How does a nanobody grip a surface where acidic and basic side chains lie among hydrophobic ones? It has to cover the nonpolar patches while finding partners for any charges it takes out of water. That is the problem at this mostly helical site on a winged helix family two-component transcriptional regulator from Oceanithermus.

Target sequence: MPKILLIEDDPQVAQLLRLALEQKGHSIYWATSGVESMRYLPKADLLALDLGLPDVDGVELLRRARALRPRLPVLVLTAKDDEHTKVYCLEIGADDYMTKPFSVLEFTARVQALLRRSYGSPRIRVGPLELDSEGYRATLEGRELKLSKTEFALLRTLASAPGRVWSRSELLEAVWGLTFDGTDRVVDVYINMLRKKLGDDPRNPHFIETMVGVGYRLLELKRENPTVF

Starting nanobody: QVQLVQSGGGLVQAGGSLRLSCAASVRISSFVAMGWYRQAPGKQRELVADIAGSGITYYADSGKGRFTISRDNAKNTVYLQMNRLKPEDTAVYYCHAAIRTEYGGEAWGQGTQVTVSS

Computed backbone of the complex, before any changes:
């Protein structure tokens, strides 16, 4: 069961968010300060961080959290809505950013989307392809693939249901979330990046097939090779 | 490991300027971010300014408008230009780098004293 570290000093806001997440079956560590949060950070599966902390600059805590937990999903919450701060936070490691005021439903949806993207099924094997969600590791015939977090999430999504055709909008939602406000063209870019790393040719695909006008699928290629390790 | 070597600092009168430098032992273009913290006597260490790998900058309110962070990738060096210094800026200033975790995650400089006399 994922443990969510909520760092929010306003007890009314924190209680509302905590109750909403608990109704969805999540366990919550609640900290009201940066100092208090450090005891929970090693155990958390997601960080929800309010930048407006009483004892430390929330940006400083974000930097520290990312240095200690490079793969921890981080959702930033704040009354600060300036574009520069948003871009900076995302650059240094925030996975998503919400400006107050926000709805409890939107908050809960973004938390769940980040958890799905980061912690889907732990291990998947599709023929020569093997994925490990804990280590963010993918191997092809035993050779490690050097994937970004987003590339890994996309490949894992395809691999969760081999042969299933995923529309661009389905992949966008699964990998970038319900509230991503870019175009679905980003899916095509990352598919091409994955093909290069898999050694795949879109004209003669062995792994990722384009279904014209529909989307993409991971082919069900199997352990056909007799003794290949 | 990554080493950060600081230079600059010292004593200056209020209204004066100082430039701090921080040189890294490796290429800084691959760092997540580099920046400056400070710690005054009896206070917690606080972030002053930061520059991310893309070049985007962040300034804490205490120095906004007075301090400028910049970098020179060819020299693997980050600079903090501090103008219109106040006695409240008196502190030990530390360079910090956020690095990919496979190489240690972070590095700190040795610290340099900045003293602003009134």
């Amino acid at each position: 069961m994922p443990k969510i570290l909520l760092i929010e000093d306003d007890p009314q806001v924190a209680q509302l968010l905590r109750l909403a997440l608990e109704q969805k079956g999540h366990s919550i560590y609640w900290a009201t300060s940066g100092v208090e949060s450090m005891r929970y950070l090693p155990k958390a599966d997601l960080l929800a961080l309010d930048l407006g902390l009483p004892d430390v600059d929330g940006v400083e805590l974000l930097r520290r959290a990312r240095a200690l937990r490079p793969r921890l999903p981080v959702l930033v919450l704040t009354a600060k809505d300036d574009e520069h701060t948003k871009v900076y936070c995302l650059e240094i490691g925030a996975d998503d950013y919400m400006t107050k005021p926000f709805s409890v439903l939107e908050f809960t949806a973004r938390v769940q989307a980040l958890l799905r993207r980061s912690y889907g099924s732990p291990r998947i094997r599709v023929g020569p392809l093997e994925l490990d969600s804990e280590g963010y590791r993918a191997t092809l015939e035993g050779r490690e693939l050097k994937l970004s977090k987003t590339e890994f999430a996309l490949l894992r999504t395809l691999a969760s249901a081999p042969g299933r055709v995923w529309s661009r909008s389905e992949l966008l939602e699964a990998v970038w979330g319900l509230t991503f406000d870019g175009t679905d063209r980003v899916v095509d870019v990352y598919i091409n990046m994955l093909r290069k790393k898999l050694g795949d040719d879109p004209r003669n695909p062995h792994f990722i097939e384009t279904m014209v006008g529909v989307g993409y699928r991971l082919l069900e290629l199997k352990r056909e090779n007799p003794t290949v390790f | 490991q990554v080493q950060l070597v600081q230079s600059g600092g010292g004593l200056v009168q209020a209204g004066g300027s100082l430039r701090l430098s921080c040189a890294a032992s490796v290429r800084i273009s691959s760092f997540v971010a580099m920046g400056w913290y400070r710690q005054a006597p009896g206070k917690q260490r606080e972030l002053v300014a930061d520059i991310a790998g893309s070049g985007i900058t962040y300034y804490a309110d205490s120095g906004k408008g007075r301090f400028t962070i910049s970098r020179d990738n060819a020299k693997n060096t980050v600079y903090l230009q501090m103008n219109r210094l106040k006695p409240e800026d008196t502190a030990v200033y530390y360079c910090h780098a956020a690095i990919r975790t496979e190489y240690g995650g972070e590095a700190w400089g040795q610290g340099t004293q900045v003293t602003v006399s009134s």

All structures and binding effects here are predictions, not measurements, and may be mistaken. Numbering is sequential along each chain, with no antibody scheme. Mutations are always in the binder, and the parent is the best design so far.

## Mutant 1: A33Q

What happens when CDR1 receives A33Q?

Computed binding goes down. Binder A33 only grazes target R63 and I92, and with glutamine no reliable pose is predicted. The longer side chain may not fit there.

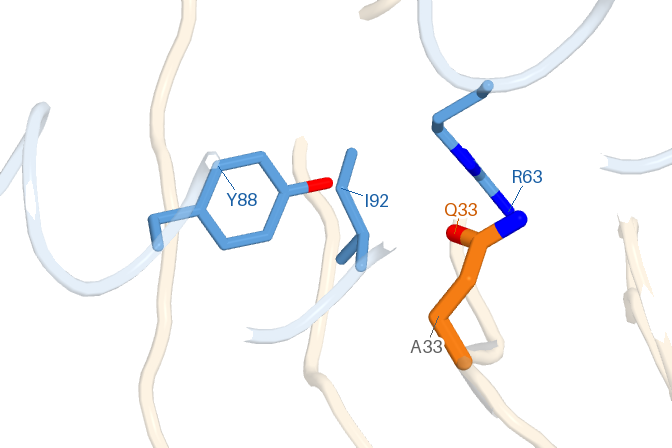
A33Q overlaid on the parent's pose near target R63, Y88 and I92, with the old side chain gray, the new one orange and target residues blue. These views use one predicted model apiece and draw its polar contacts as dashes; a bond that most other predictions lack is treated as absent in the text.

## Mutant 2: V32A and G35S

How do V32A and G35S fare together in CDR1?

The mutant is far inferior by the score. In the parent, V32 rests against target I92 and G35 skims target R63, while the mutant cannot be placed with confidence. Lost hydrophobic contact, crowding by serine, or both could be responsible.

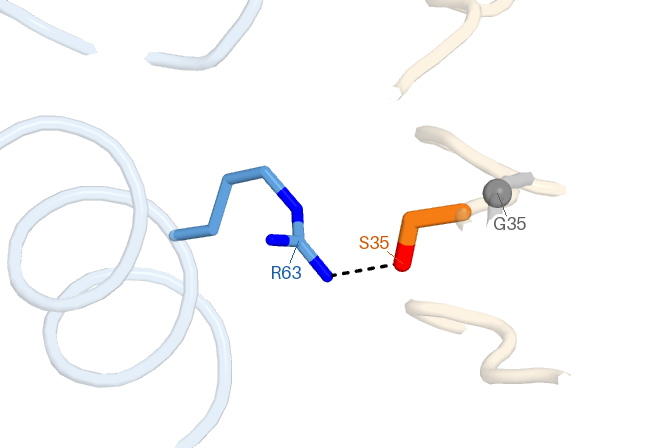
G35S beside target R63.

## Mutant 3: S54D

Does S54D suit CDR2?

It is computed to be strongly unfavorable. Binder S54 hydrogen-bonds to target E91 through both backbone and side chain. Aspartate leaves the pose uncertain, plausibly because the two carboxylates repel.

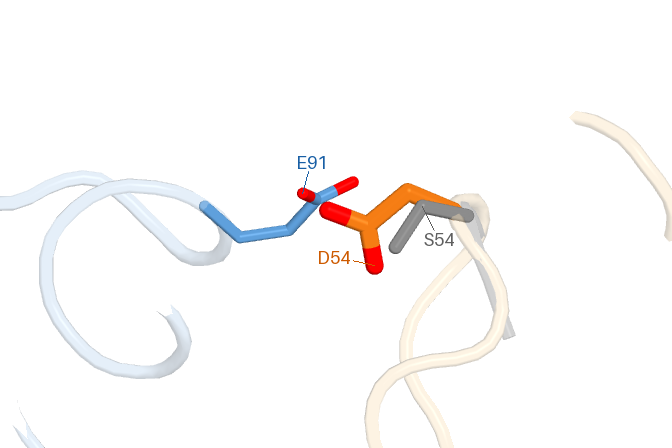
S54D overlaid on the parent's pose near target E91.

## Mutant 4: G35S and E106D

What comes of pairing G35S in CDR1 with E106D in CDR3?

The pair underperforms badly in silico. The original residues lightly touch target R63 and A67, respectively, and no dependable complex emerges after the change. G35S now appears in two large setbacks, which makes it suspect, though neither isolates it.

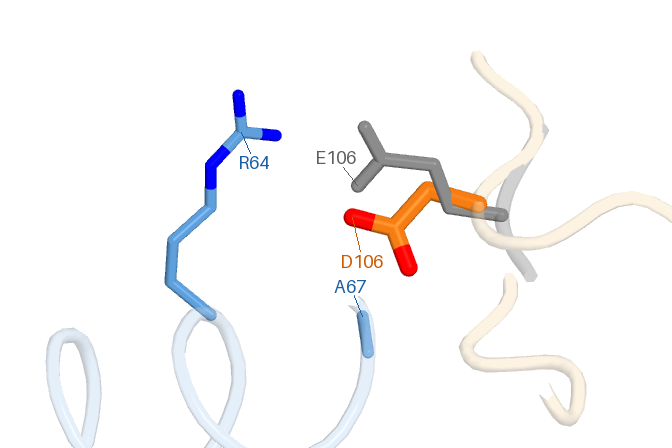
E106D overlaid on the parent's pose near target R64 and A67.

## Mutant 5: Y103E

What does Y103E do in CDR3?

It outperforms the parent in silico and is carried forward. Neither tyrosine nor glutamate keeps a consistent contact with the target here, so the contacts do not explain the gain.

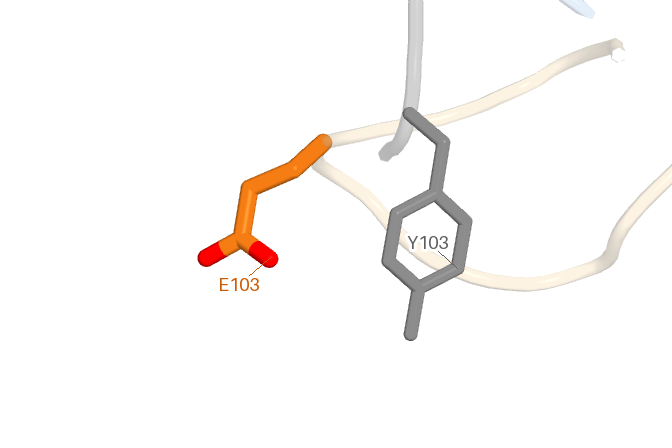
Y103E, with no target residue near enough to draw.

## Mutant 6: A98V and E102P

How does the design respond to A98V and E102P in CDR3?

Computed binding goes up sharply, and this mutant becomes the parent. Where A98 only brushes target R63, V98 packs against R63, R66 and A67, probably because valine suits the nonpolar stems of the arginines. Binder E102 lies against target K146, whereas P102 just reaches target P70.

The pose also shifts. Binder L47 gains contact with target R63, and binder G105 forms a backbone-to-backbone hydrogen bond with target A67. Binder A52 loses its packing with target E91, as does binder I56 with target H84 and V87. Neither mutation can be credited alone.

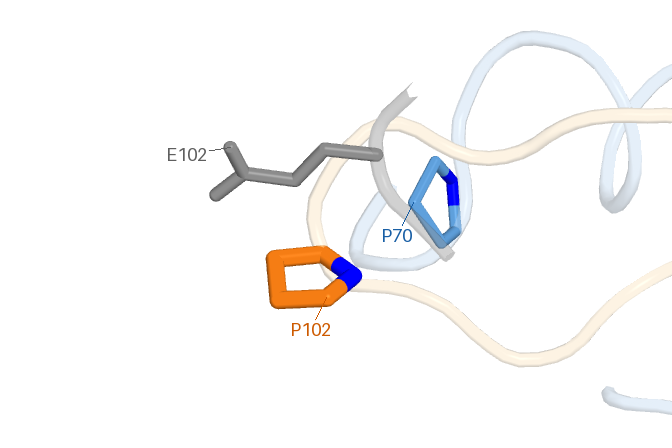
E102P near target P70, with the old binder overlaid on the new pose.

## Mutant 7: T57S and V98T

What follows from T57S in CDR2 plus V98T in CDR3?

By the score, the result is far inferior. Binder position 57 keeps its backbone hydrogen bond to target H84. T98 still lies against target A67 and hydrogen-bonds to R63, but gives up valine's packing on both arginines. Target R63 also loses its hydrogen bond with binder Y37 and its packing with L47, although binder I56 regains target H84 and V87. Polarity at 98 is a plausible cause, but T57S may contribute.

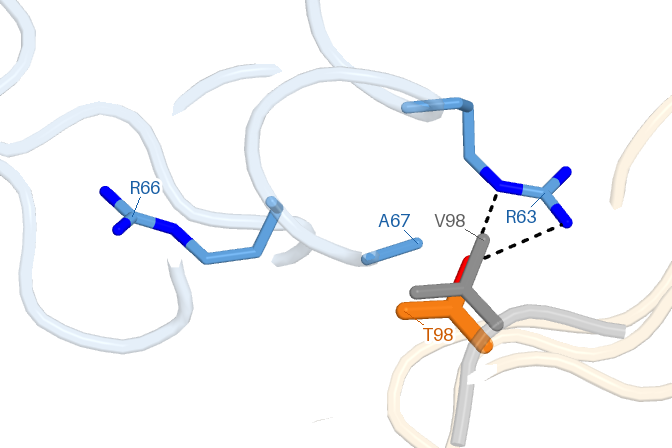
V98T with target R63, R66 and A67.

## Mutant 8: D50S

What is the effect of D50S in CDR2?

Computed binding goes down steeply. Binder D50 sits against target R63 and Y88, forming a salt bridge with the first and a hydrogen bond with the second. Short, neutral serine cannot make that salt bridge, which may explain why no convincing pose remains.

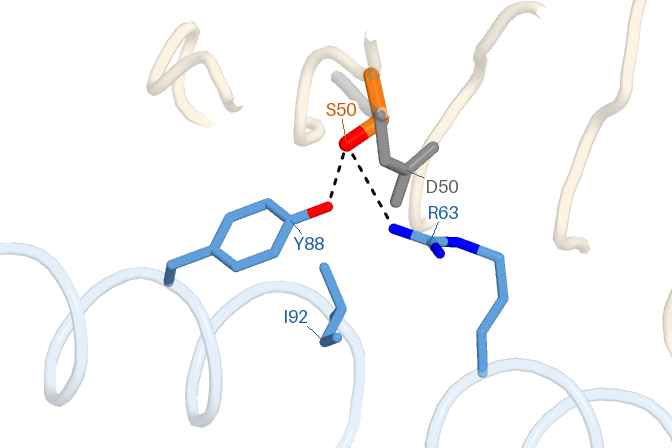
D50S with target R63, Y88 and I92.

## Mutant 9: Y58H and G104D

Do Y58H in CDR2 and G104D in CDR3 help or hurt?

Together they are computed to be highly unfavorable. Binder Y58 hydrogen-bonds to target D57 and nestles against D57, V59 and Y88, while binder G104 grazes target A67 and P70. The mutant's placement is uncertain. Histidine may lack tyrosine's reach, or the loop may need glycine.

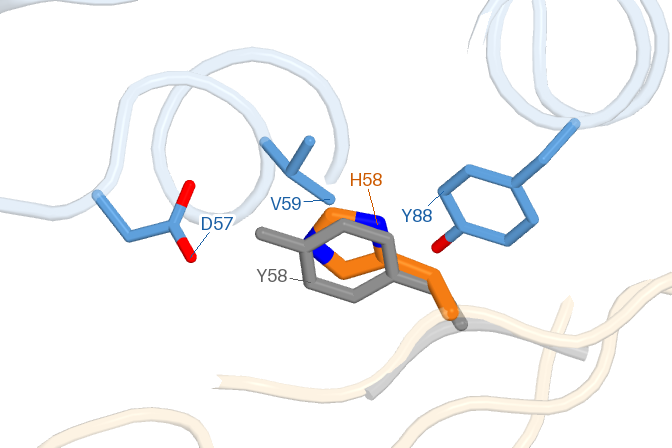
Y58H overlaid on the parent's pose near target D57, V59 and Y88.

## Mutant 10: G104Y

How does G104Y fare alone in CDR3?

It underperforms in silico by a wide margin. Glycine's light touch on target A67 and P70 gives way to a tyrosine with no stable contact. Binder G105 loses its backbone bond to target A67, and binder Y58 its packing with target D57. Glycine may permit the loop shape that the backbone bond requires.

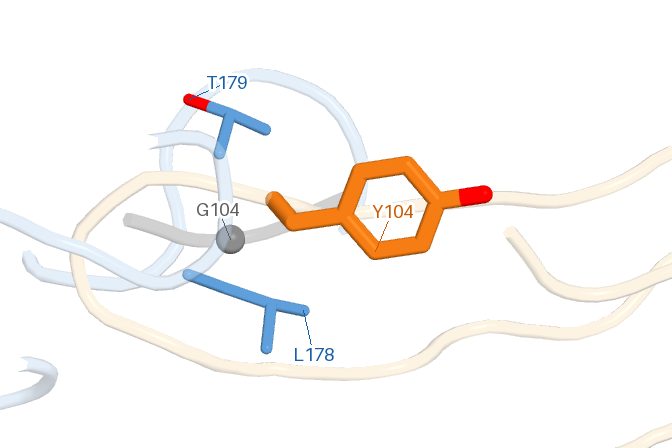
G104Y near target L178 and T179, with the old binder overlaid on the new pose.

## Mutant 11: F31L and M34I

What about F31L and M34I in CDR1?

This mutant is superior by the score, so both mutations join the parent. Before and after, binder position 31 has no lasting target contact and position 34 only brushes target R63. The contacts leave the improvement unexplained.

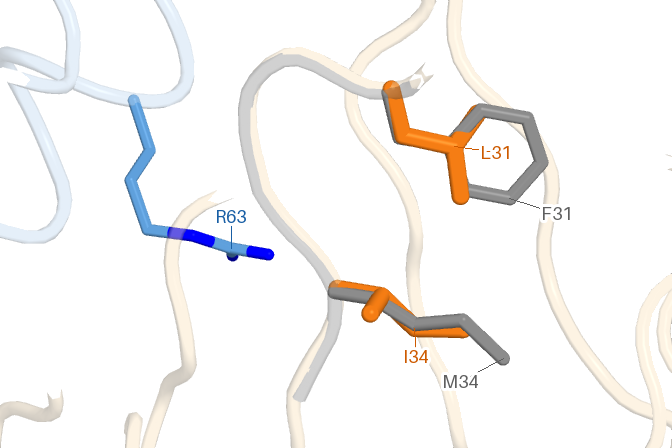
M34I and F31L with target R63, the old binder overlaid on the new pose.

## Mutant 12: A33R

Which way does A33R in CDR1 move computed binding?

It goes down a long way. Alanine makes marginal contact with target R63 and I92, and arginine yields no trustworthy pose. As with glutamine, bulk is the likely problem, perhaps compounded by repulsion from target R63.

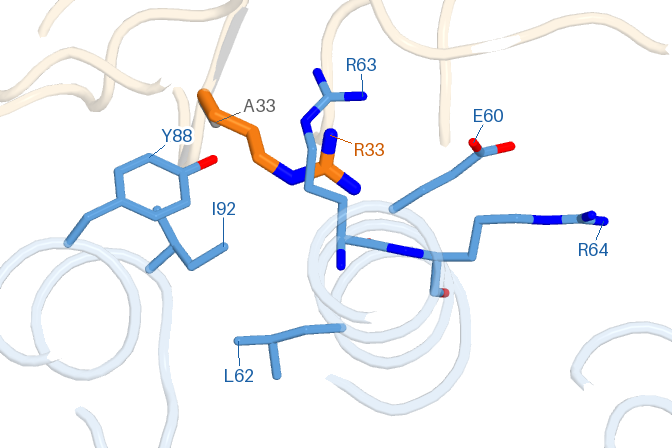
A33R overlaid on the parent's pose among target E60, L62, R63, R64, Y88 and I92.

## Mutant 13: D50Y and E103I

How does a mutant with D50Y in CDR2 and E103I in CDR3 compare?

It is far inferior to the parent by the score. Tyrosine cannot reproduce D50's salt bridge to target R63, and the complex is no longer confidently predicted. Binder E103 only skims target A67, L68 and P70 in the parent. D50S points to the lost charge at 50, though E103I is not cleared.

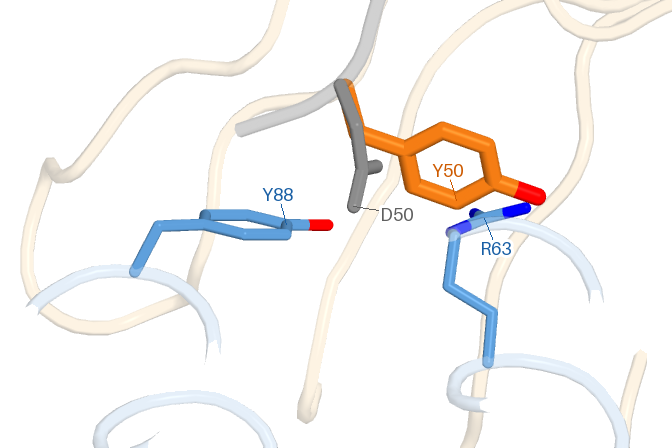
D50Y overlaid on the parent's pose near target R63 and Y88.

## Mutant 14: Y58G

What does Y58G do in CDR2?

The mutation is computed to be very unfavorable. Glycine removes the side chain that hydrogen-bonds to target D57 and covers V59 and Y88, and no reliable pose results. Along with the mutant carrying Y58H, this suggests that tyrosine's combination of ring and hydroxyl suits this spot.

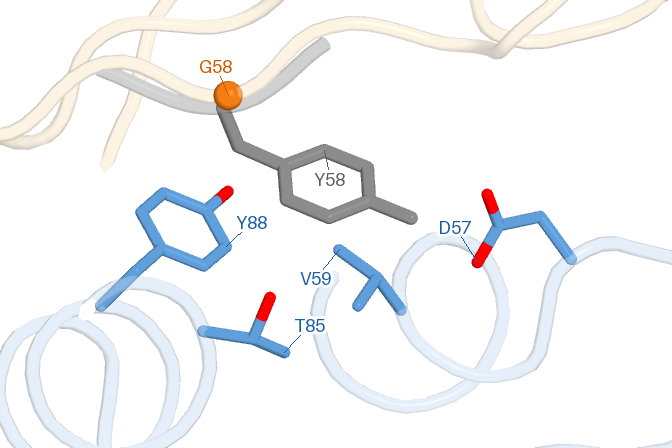
Y58G overlaid on the parent's pose near target D57, V59, T85 and Y88.

## What the predictions favor

The best design carries F31L, M34I, A98V, E102P and Y103E. It far outperforms the start in silico, and its interface is predicted with confidence.

Final sequence: QVQLVQSGGGLVQAGGSLRLSCAASVRISSLVAIGWYRQAPGKQRELVADIAGSGITYYADSGKGRFTISRDNAKNTVYLQMNRLKPEDTAVYYCHAVIRTPEGGEAWGQGTQVTVSS

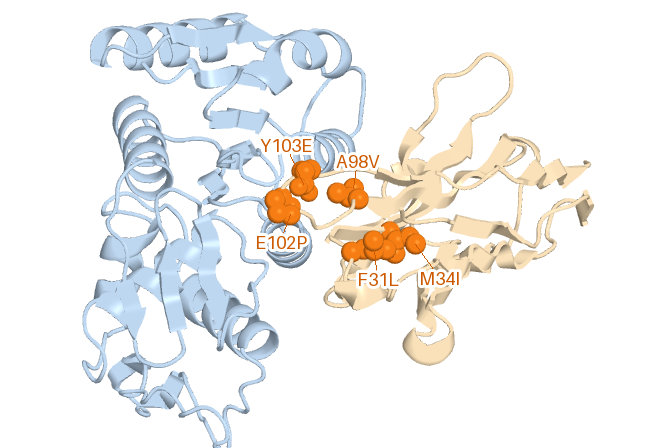
The final complex, with the target pale blue, the binder pale orange and the side chains that differ from the start as orange spheres.

The predictions favor a binder that surrounds target R63, with aspartate at 50 for the salt bridge, Y37 and H96 for hydrogen bonds, and nonpolar L47 and V98 for packing. Binder Y37 and L47 also cover target E60. In CDR2, they favor tyrosine at 58 against target D57, V59 and Y88, a neutral hydrogen-bond donor at 54 facing target E91, and hydrophobic I56 beside target Y88. Binder V32 covers target I92, while the backbones of binder T57 and G105 bond to target H84 and A67.

They disfavor long side chains at binder position 33, an acid at 54, and replacement of D50, Y58 or G104. Serine at 35 and threonine at 98 also look risky, though that evidence comes only from paired mutations.